# Shaping a minibinder against ribosomal protein bS16

Target, small ribosomal subunit protein bS16 from Spirochaetota: MSTSMRLKRFGSKKRPYYRIVVMDSRQAPSSKTIDEVGQYHPVENKEKQVIVDAAKVKSWLAKGVQPSATVKQLLNKQGITIDRTVQE

Starting minibinder, 94 residues: GPYDIEDVEDAIEFYKDALEIYKGAEPKDRESYESLYHFFQFVVEDGKSKLKDLKKAMKENPGDYEEIKEKYDFAKELLEEAKKIYEILKEKIQ

Modelled complex:
């Protein structure tokens, strides 16, 4: 019953990319994507490489969704701080 | 907790994917090389942070030391390869 925020690989061998997704559980054989909050495109230029819906991200984090360490670091580099500092 | 096997396995898959992405990449111009450079810059930075977390986890979880060490060693191997790629890309864009 844990909900996490993770990178999930999509695309083809020649044009892979990742979606930043909220998922119910990785342990289940049919893990279910609940929402998509962004994308990470390794082979795009810098301006298009990371696409994040900050409002969606903040909403899910407020609900207690746990980002993976990699997602946390990616979001922090985009200026969406995920730390111990809590704002009202 | 401080050691989350699911988070570690996600990171390892991400690093394996990065190596595969480079292997299949066919950069054709400076912009393509710059994109891969920025991607691998992130991969290396994330990997260094993850190795630090795993080292800390080994100290804090002595009962799980062997399992954590195995993950650490594998991630380190992947990151050594990613660092080589990062240096190649860095030369291509200067």
């Amino acid at each position: 019953m844990s909900t996490s925020m993770r990178l999930k690989r999509f695309g083809s061998k020649k044009r892979p990319y990742y979606r930043i997704v909220v998922m119910d559980s990785r342990q289940a054989p049919s893990s279910k994507t609940i929402d998509e909050v962004g994308q990470y495109h390794p082979v795009e230029n810098k301006e298009k490489q990371v696409i994040v819906d900050a409002a969606k991200v903040k909403s899910w984090l407020a609900k207690g969704v746990q980002p993976s360490a990699t997602v946390k670091q990616l979001l922090n580099k985009q200026g969406i701080t995920i730390d111990r500092t809590v704002q009202e | 907790g401080p050691y989350d096997i699911e988070d570690v396995e996600d990171a390892i898959e991400f690093y394996k994917d990065a190596l595969e992405i480079y292997k299949g990449a066919e950069p054709k111009d400076r912009e393509s090389y710059e994109s891969l450079y920025h991607f691998f810059q992130f991969v290396v930075e994330d990997g260094k942070s993850k190795l630090k977390d795993l080292k800390k986890a080994m100290k804090e979880n002595p009962g799980d030391y062997e399992e954590i060490k195995e993950k650490y060693d594998f991630a380190k191997e992947l990151l050594e390869e990613a660092k080589k790629i990062y240096e190649i890309l860095k030369e291509k864009i200067q």

The site on bS16 combined a nonpolar surface, formed by Leu7, Pro16, Tyr18, Tyr40, Pro42 and Leu74, with basic residues such as Arg6, Arg9 and Lys77. The binder met it with helices 1 and 2. All structures and binding effects here came from computation, not experiment. Each design was built from and compared with the baseline, the best design up to that point.

## The aromatic residues

The first design changed binder Phe39 to Tyr on helix 2, where the ring had rested against target Tyr40 and Pro42. It ranked far lower than the baseline. No reliable binding pose emerged, possibly because the added hydroxyl lacked room or a polar partner.

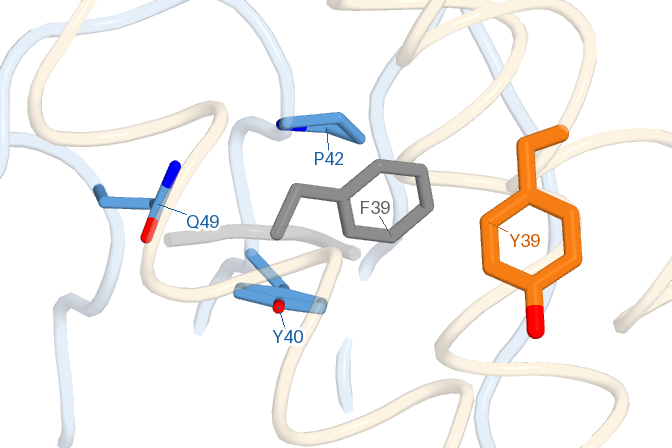
Phe39 to Tyr, overlaid on the baseline pose near target Tyr40 and Pro42, with the old side chain gray, the new one orange and target residues blue. Here and below, any dashes link polar atoms that lie close in one sampled model; some don't hold up in repeat predictions, and the text doesn't count them.

One turn along, the binder's Phe42 lay against target Tyr40, Thr70, Gln73, Leu74 and Lys77. Mutating Phe42 to His was predicted to destabilize the complex severely. Histidine hydrogen-bonded to Tyr40 and still reached Leu74 and Lys77, but not Thr70 or Gln73. The smaller, polar ring probably covered this broad patch less well.

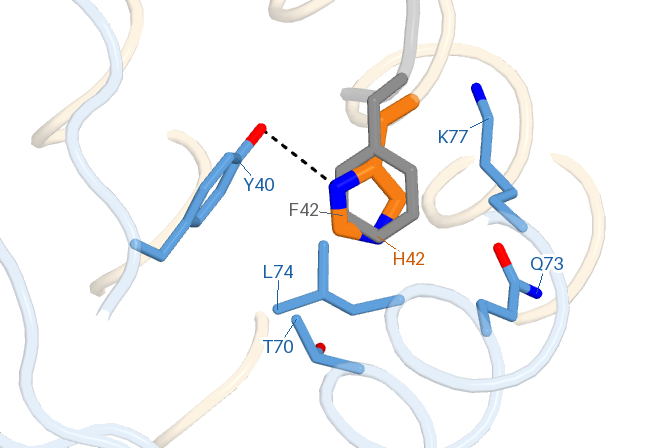
Phe42 to His among target Tyr40, Thr70, Gln73, Leu74 and Lys77.

On helix 1, binder Phe14 to Tyr altered a ring that touched target Leu7, Tyr18, Tyr40 and Thr70. The mutation was expected to reduce affinity. Tyrosine formed a hydrogen bond to the Leu7 backbone, but both it and binder Phe42 lost contact with Tyr40, suggesting that the bond did not repay the disturbed packing.

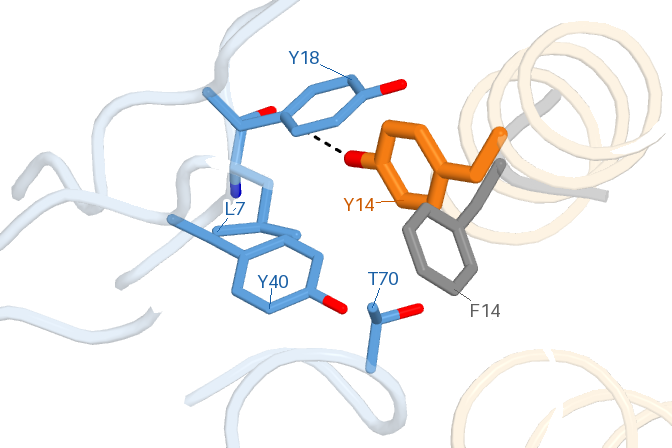
Phe14 to Tyr beside target Leu7, Tyr18, Tyr40 and Thr70.

## Acidic positions on helices 1 and 2

Binder Glu6 to Arg reversed the charge of a residue that formed a salt bridge with the target's Arg6. It was predicted to be tolerated, with no clear gain, and was not kept. The new arginine leaned on target Ser25 and hydrogen-bonded to its backbone, which may have offset the lost bridge.

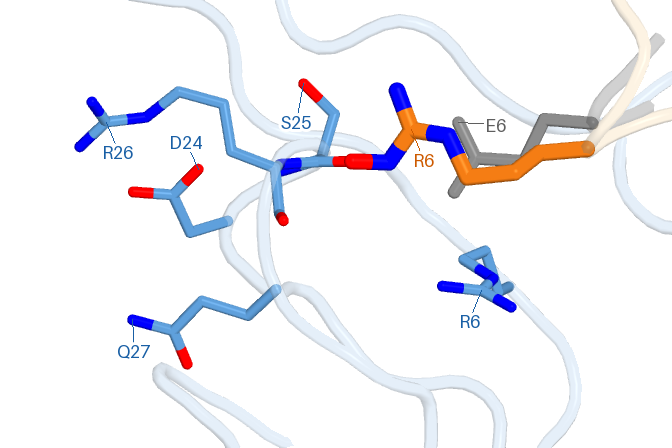
Binder Glu6 to Arg near target Arg6, Ser25 and Arg26.

The next design paired Asp46 to Ser with Ile93 to Val. Binder Asp46 had touched and hydrogen-bonded to target Thr70, while Ile93, on helix 3, made no lasting target contact. The pair ranked much lower. The pose shifted, and neither new residue held on to the target. Losing the Thr70 bond was a plausible cause, though the mutations were not tested separately.

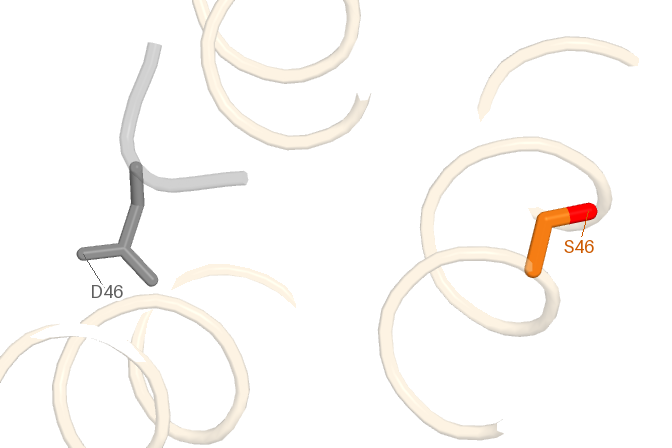
Asp46 to Ser, with the baseline binder overlaid on the new pose.

Binder Asp46 to Arg then replaced the same partner of target Thr70 on its own. This was predicted to be highly damaging, and the binder could not be placed with confidence. A short acidic side chain seemed to suit this spot near the start of a target helix, where negative charge is often favorable.

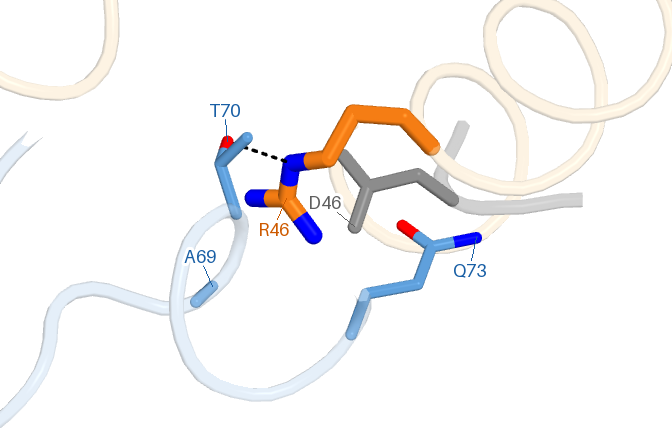
Asp46 to Arg near target Ala69, Thr70 and Gln73.

## Helix 1 beside target Arg9

Asp17 to Asn and Gly24 to Lys were introduced together. Binder Asp17 had formed a salt bridge with target Arg9 and a hydrogen bond with Tyr18, whereas Gly24 had no regular partner. The design ranked higher and became the baseline.

Asn17 hydrogen-bonded to Arg9, and Lys24 only brushed target Lys13 and Lys14. Binder Glu20 and Glu26 gained salt bridges to Arg9 and Lys14 respectively, and binder Ile21 reached Tyr18. Meanwhile binder Glu6 lost its bridge, and Phe14 parted from target Tyr40. The benefit may have come from this wider rearrangement, but this comparison could not assign it to either mutation.

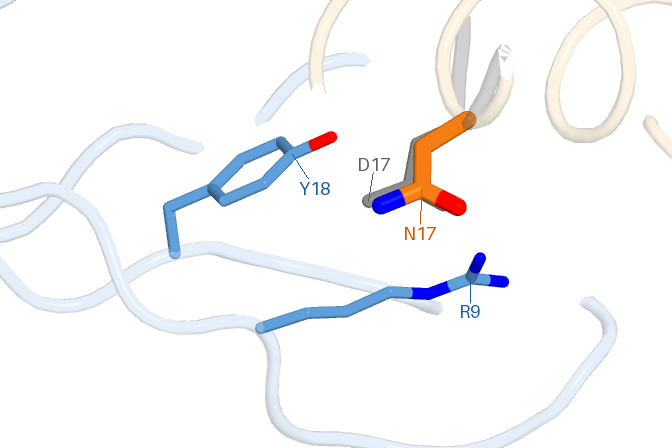
Asp17 to Asn beside target Arg9 and Tyr18.

## Helix 2 along target Tyr40 to Gln49

The binder's Ser32 made only glancing contact with target Val43. Changing Ser32 to Asp was expected to reduce affinity sharply. Aspartate found no steady partner, and binder Leu36 lost both its backbone hydrogen bond with target Pro42 and its contact with Val43. A charge beside this nonpolar stretch may have pushed the surfaces apart.

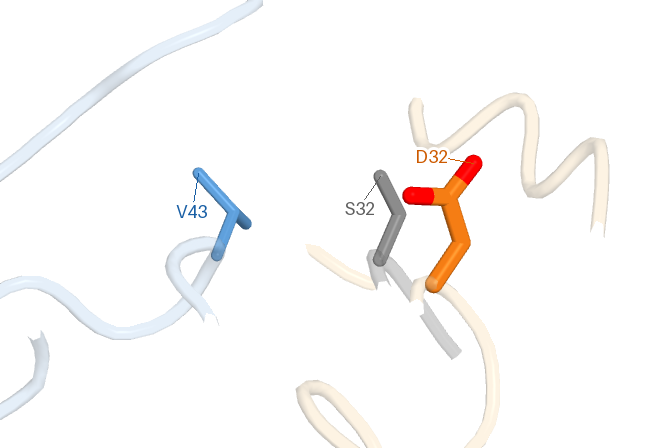
Ser32 to Asp near target Val43.

Binder Phe39, which now sat against target Tyr18 as well as Tyr40 and Pro42, was next mutated to Glu. The design ranked far lower and had no dependable pose. Burying a carboxylate among these rings would probably be costly.

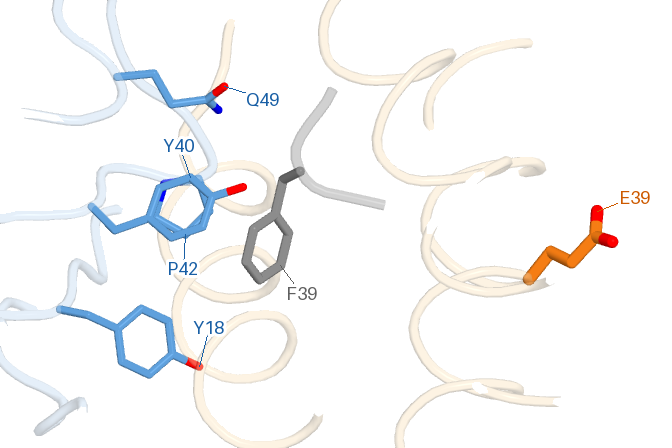
Phe39 to Glu, overlaid on the baseline pose near target Tyr18, Tyr40 and Pro42.

Ser35 to Pro replaced a binder residue that touched target Val43, hydrogen-bonded to the Glu44 backbone and used its own backbone to bond with Gln49. The mutation was predicted to destabilize the complex greatly. The binding geometry became uncertain, perhaps because proline, which lacks an amide hydrogen, distorted helix 2.

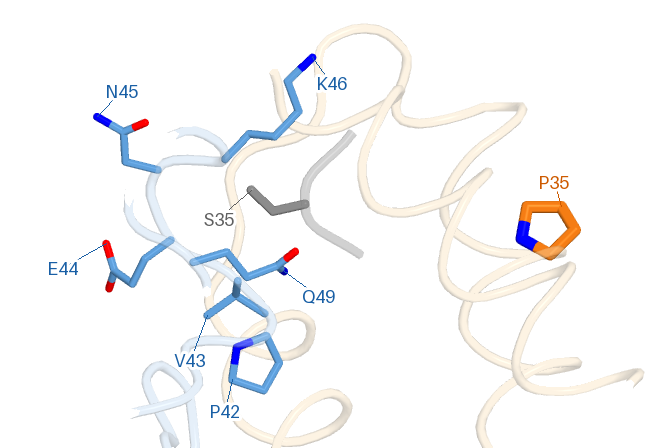
Ser35 to Pro, overlaid on the baseline pose near target Val43, Glu44 and Gln49.

Binder Phe39 to Met put a flexible nonpolar chain in place of the ring facing target Tyr18, Tyr40 and Pro42. It was predicted to be very damaging, with no trustworthy pose. Together with the Tyr and Glu designs, this suggested that the position needed the flat shape of phenylalanine as well as its nonpolar character.

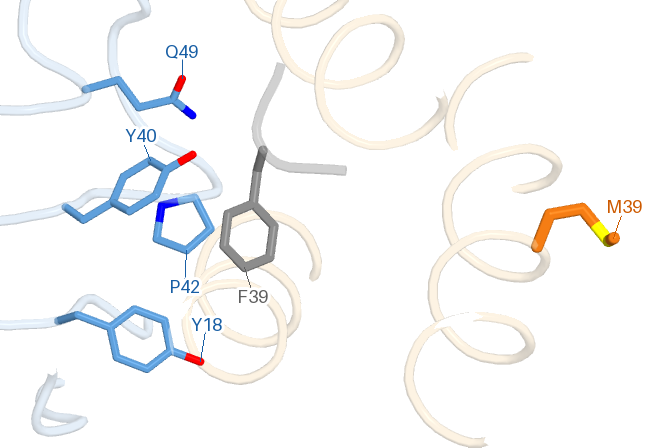
Phe39 to Met, overlaid on the baseline pose near target Tyr18, Tyr40 and Pro42.

## The binder loop and target Val43

In the loop joining binder helices 1 and 2, Pro27 had no persistent target contact. Mutating Pro27 to Val was expected to enhance affinity, and this design became the baseline. Valine itself only grazed target Val43, but its neighbors gained contacts: binder Ala25 settled against target Pro16, and binder Ser32 hydrogen-bonded to the Val43 backbone. Binder Glu26 traded its salt bridge with target Lys14 for a bond between their backbones, while binder Leu36 left Val43. Removing the rigid proline probably let the loop fit the target more closely.

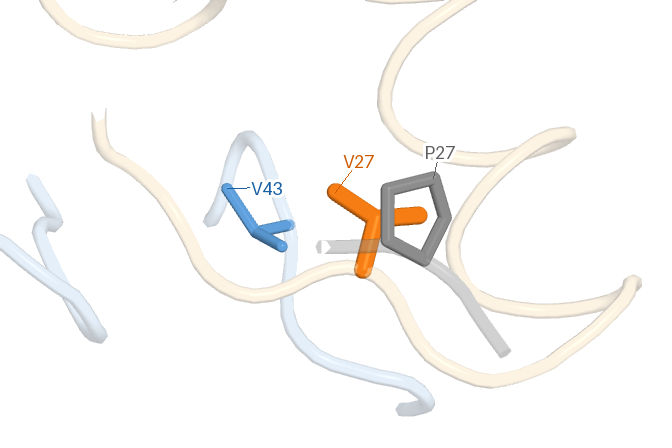
Pro27 to Val near target Val43.

Binder Ser35 to Ala removed the hydroxyl from the residue contacting target Val43, Glu44 and Gln49. The design ranked about level with the baseline, so serine stayed. Alanine lost the hydrogen bond to Glu44 but kept the backbone bond to Gln49 and nestled against target Val43, Glu44 and Asn45. Given the proline result, a small residue compatible with the helix seemed more important than the hydroxyl.

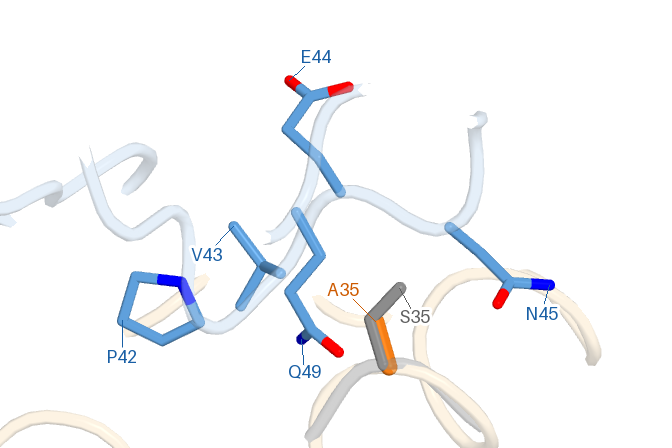
Ser35 to Ala beside target Val43, Glu44, Asn45 and Gln49.

Another design combined Ala25 to Leu with Glu26 to Gln. Binder Ala25 had touched target Pro16 and Val43, and Glu26 had shared a backbone hydrogen bond with target Lys14. The combination ranked lower. Leucine made no stable contact, glutamine scarcely reached Lys14, and binder Ser32 lost its bond to Val43. Extra bulk, the loss of a negative charge near target lysines, or both could have displaced the loop.

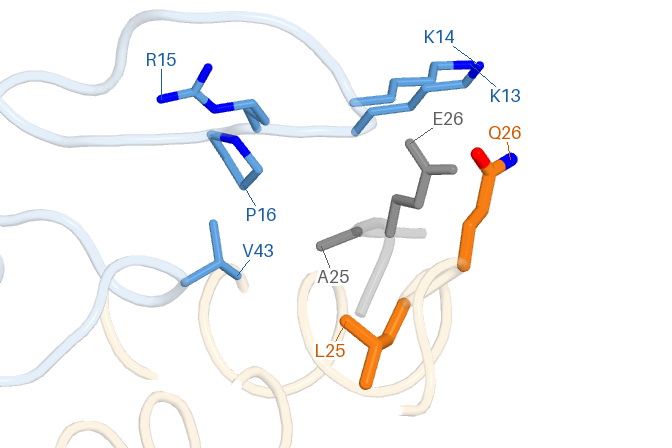
Ala25 to Leu and Glu26 to Gln near target Lys13, Lys14, Pro16 and Val43.

## Helix 1 across the target strands

Binder Asn17, which lay against target Arg9 and hydrogen-bonded to it, was returned to Asp. The reversion was expected to reduce affinity substantially. Aspartate recovered the salt bridge to Arg9 and the bond to target Tyr18, yet binder Ile21 lost Tyr18, and the loop lost its contact with target Pro16 and its backbone bond with Lys14. This isolated the value of asparagine in this baseline. Attractive local bonds apparently came at the expense of the fit further along.

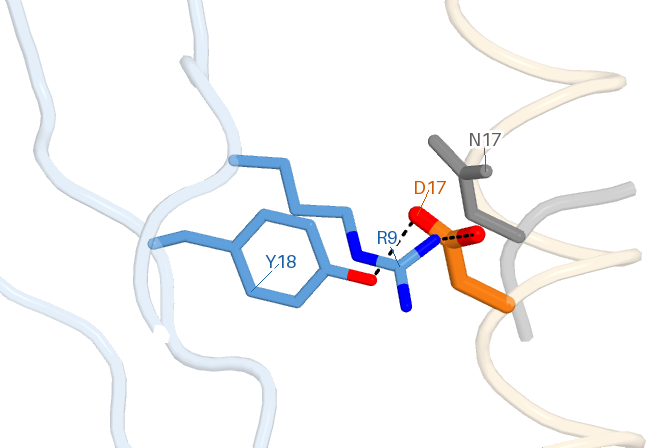
Asn17 to Asp beside target Arg9 and Tyr18.

Ile21 to Glu placed a charge where the binder had met target Pro16, Tyr18 and Pro42. It was predicted to destabilize the complex markedly. No convincing pose was found, most likely because glutamate would have to shed water against a largely nonpolar patch.

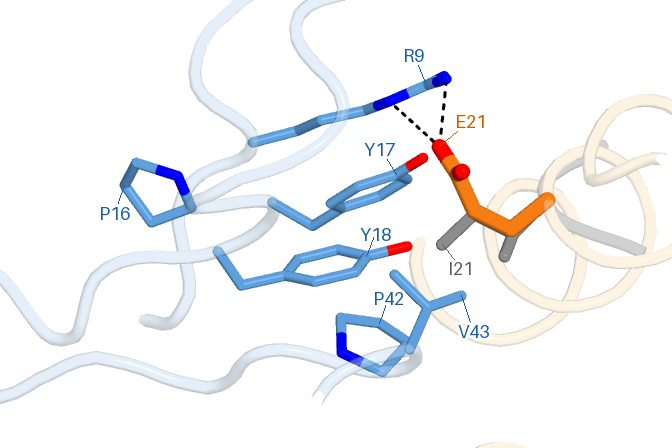
Ile21 to Glu, overlaid on the baseline pose near target Pro16, Tyr18 and Pro42.

Asn17 to Tyr and Glu31 to Tyr were made together, at binder positions touching target Arg9 and Asn45 respectively. The design ranked far below the baseline, and its placement was unresolved. Either large ring might have crowded the interface, but there were no contacts to show which.

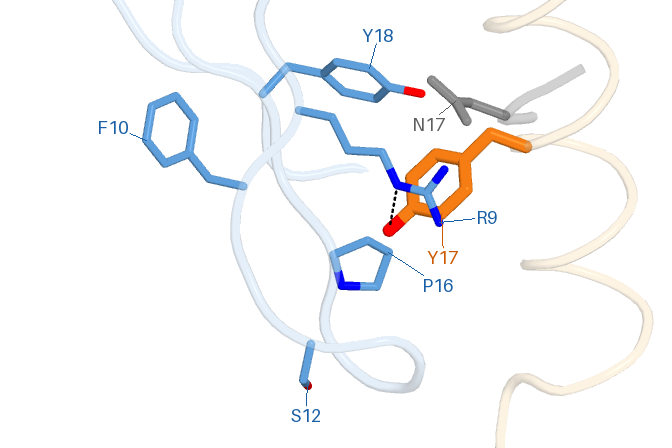
Asn17 to Tyr, overlaid on the baseline pose near target Arg9, Pro16 and Tyr18.

Asp10 to Arg was paired with Asn17 to Asp. Binder Asp10 had formed a salt bridge with target Arg6, and Asn17 a hydrogen bond with target Arg9. The pair was predicted to be strongly damaging. Arg10 brought a positive charge up against Arg6, and although Asp17 bridged to Arg9, the loop again lost its ties to target Pro16 and Lys14. Repulsion may have contributed, but Asn17 to Asp had already ranked far lower alone.

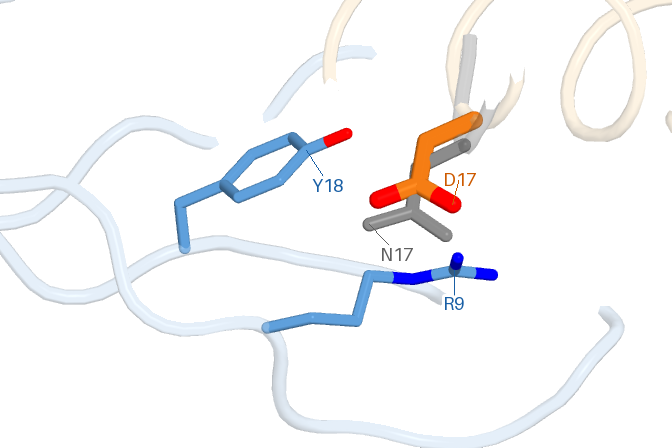
Asn17 to Asp, from the design with Asp10 to Arg, beside target Arg9 and Tyr18.

## The whole interface

The best design carried Asp17 to Asn, Gly24 to Lys and Pro27 to Val. It ranked far higher than the starting design, and its interface was predicted with confidence.

Final sequence: GPYDIEDVEDAIEFYKNALEIYKKAEVKDRESYESLYHFFQFVVEDGKSKLKDLKKAMKENPGDYEEIKEKYDFAKELLEEAKKIYEILKEKIQ

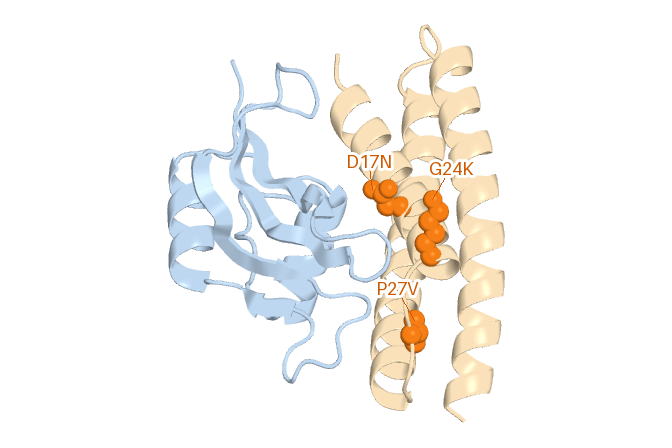
The final complex, with the target pale blue, the binder pale orange and side chains that differ from the start as orange spheres.

The predictions favored a nonpolar binder core of Phe14, Ile21, Phe39 and Phe42, covering the target surface around Tyr18, Tyr40 and Pro42. Around it, they favored binder Asp46 at target Thr70 and neutral Asn17 at target Arg9. Binder Asp10, Glu20 and Glu45 supplied salt bridges to target Arg6, Arg9 and Lys77, though none was tested alone. In the binder loop, Val27 was preferred to proline, alongside small Ala25 and acidic Glu26. Binder position 35 accepted Ser or Ala, and position 6 either charge.

In the binder, the predictions argued against adding polarity to the core, replacing the Phe39 ring with a flexible chain, putting Asp at 17 or 32, and placing Pro at 35 or Arg at 46. They did not favor a new hydrogen bond or salt bridge when it came with a poorer fit nearby.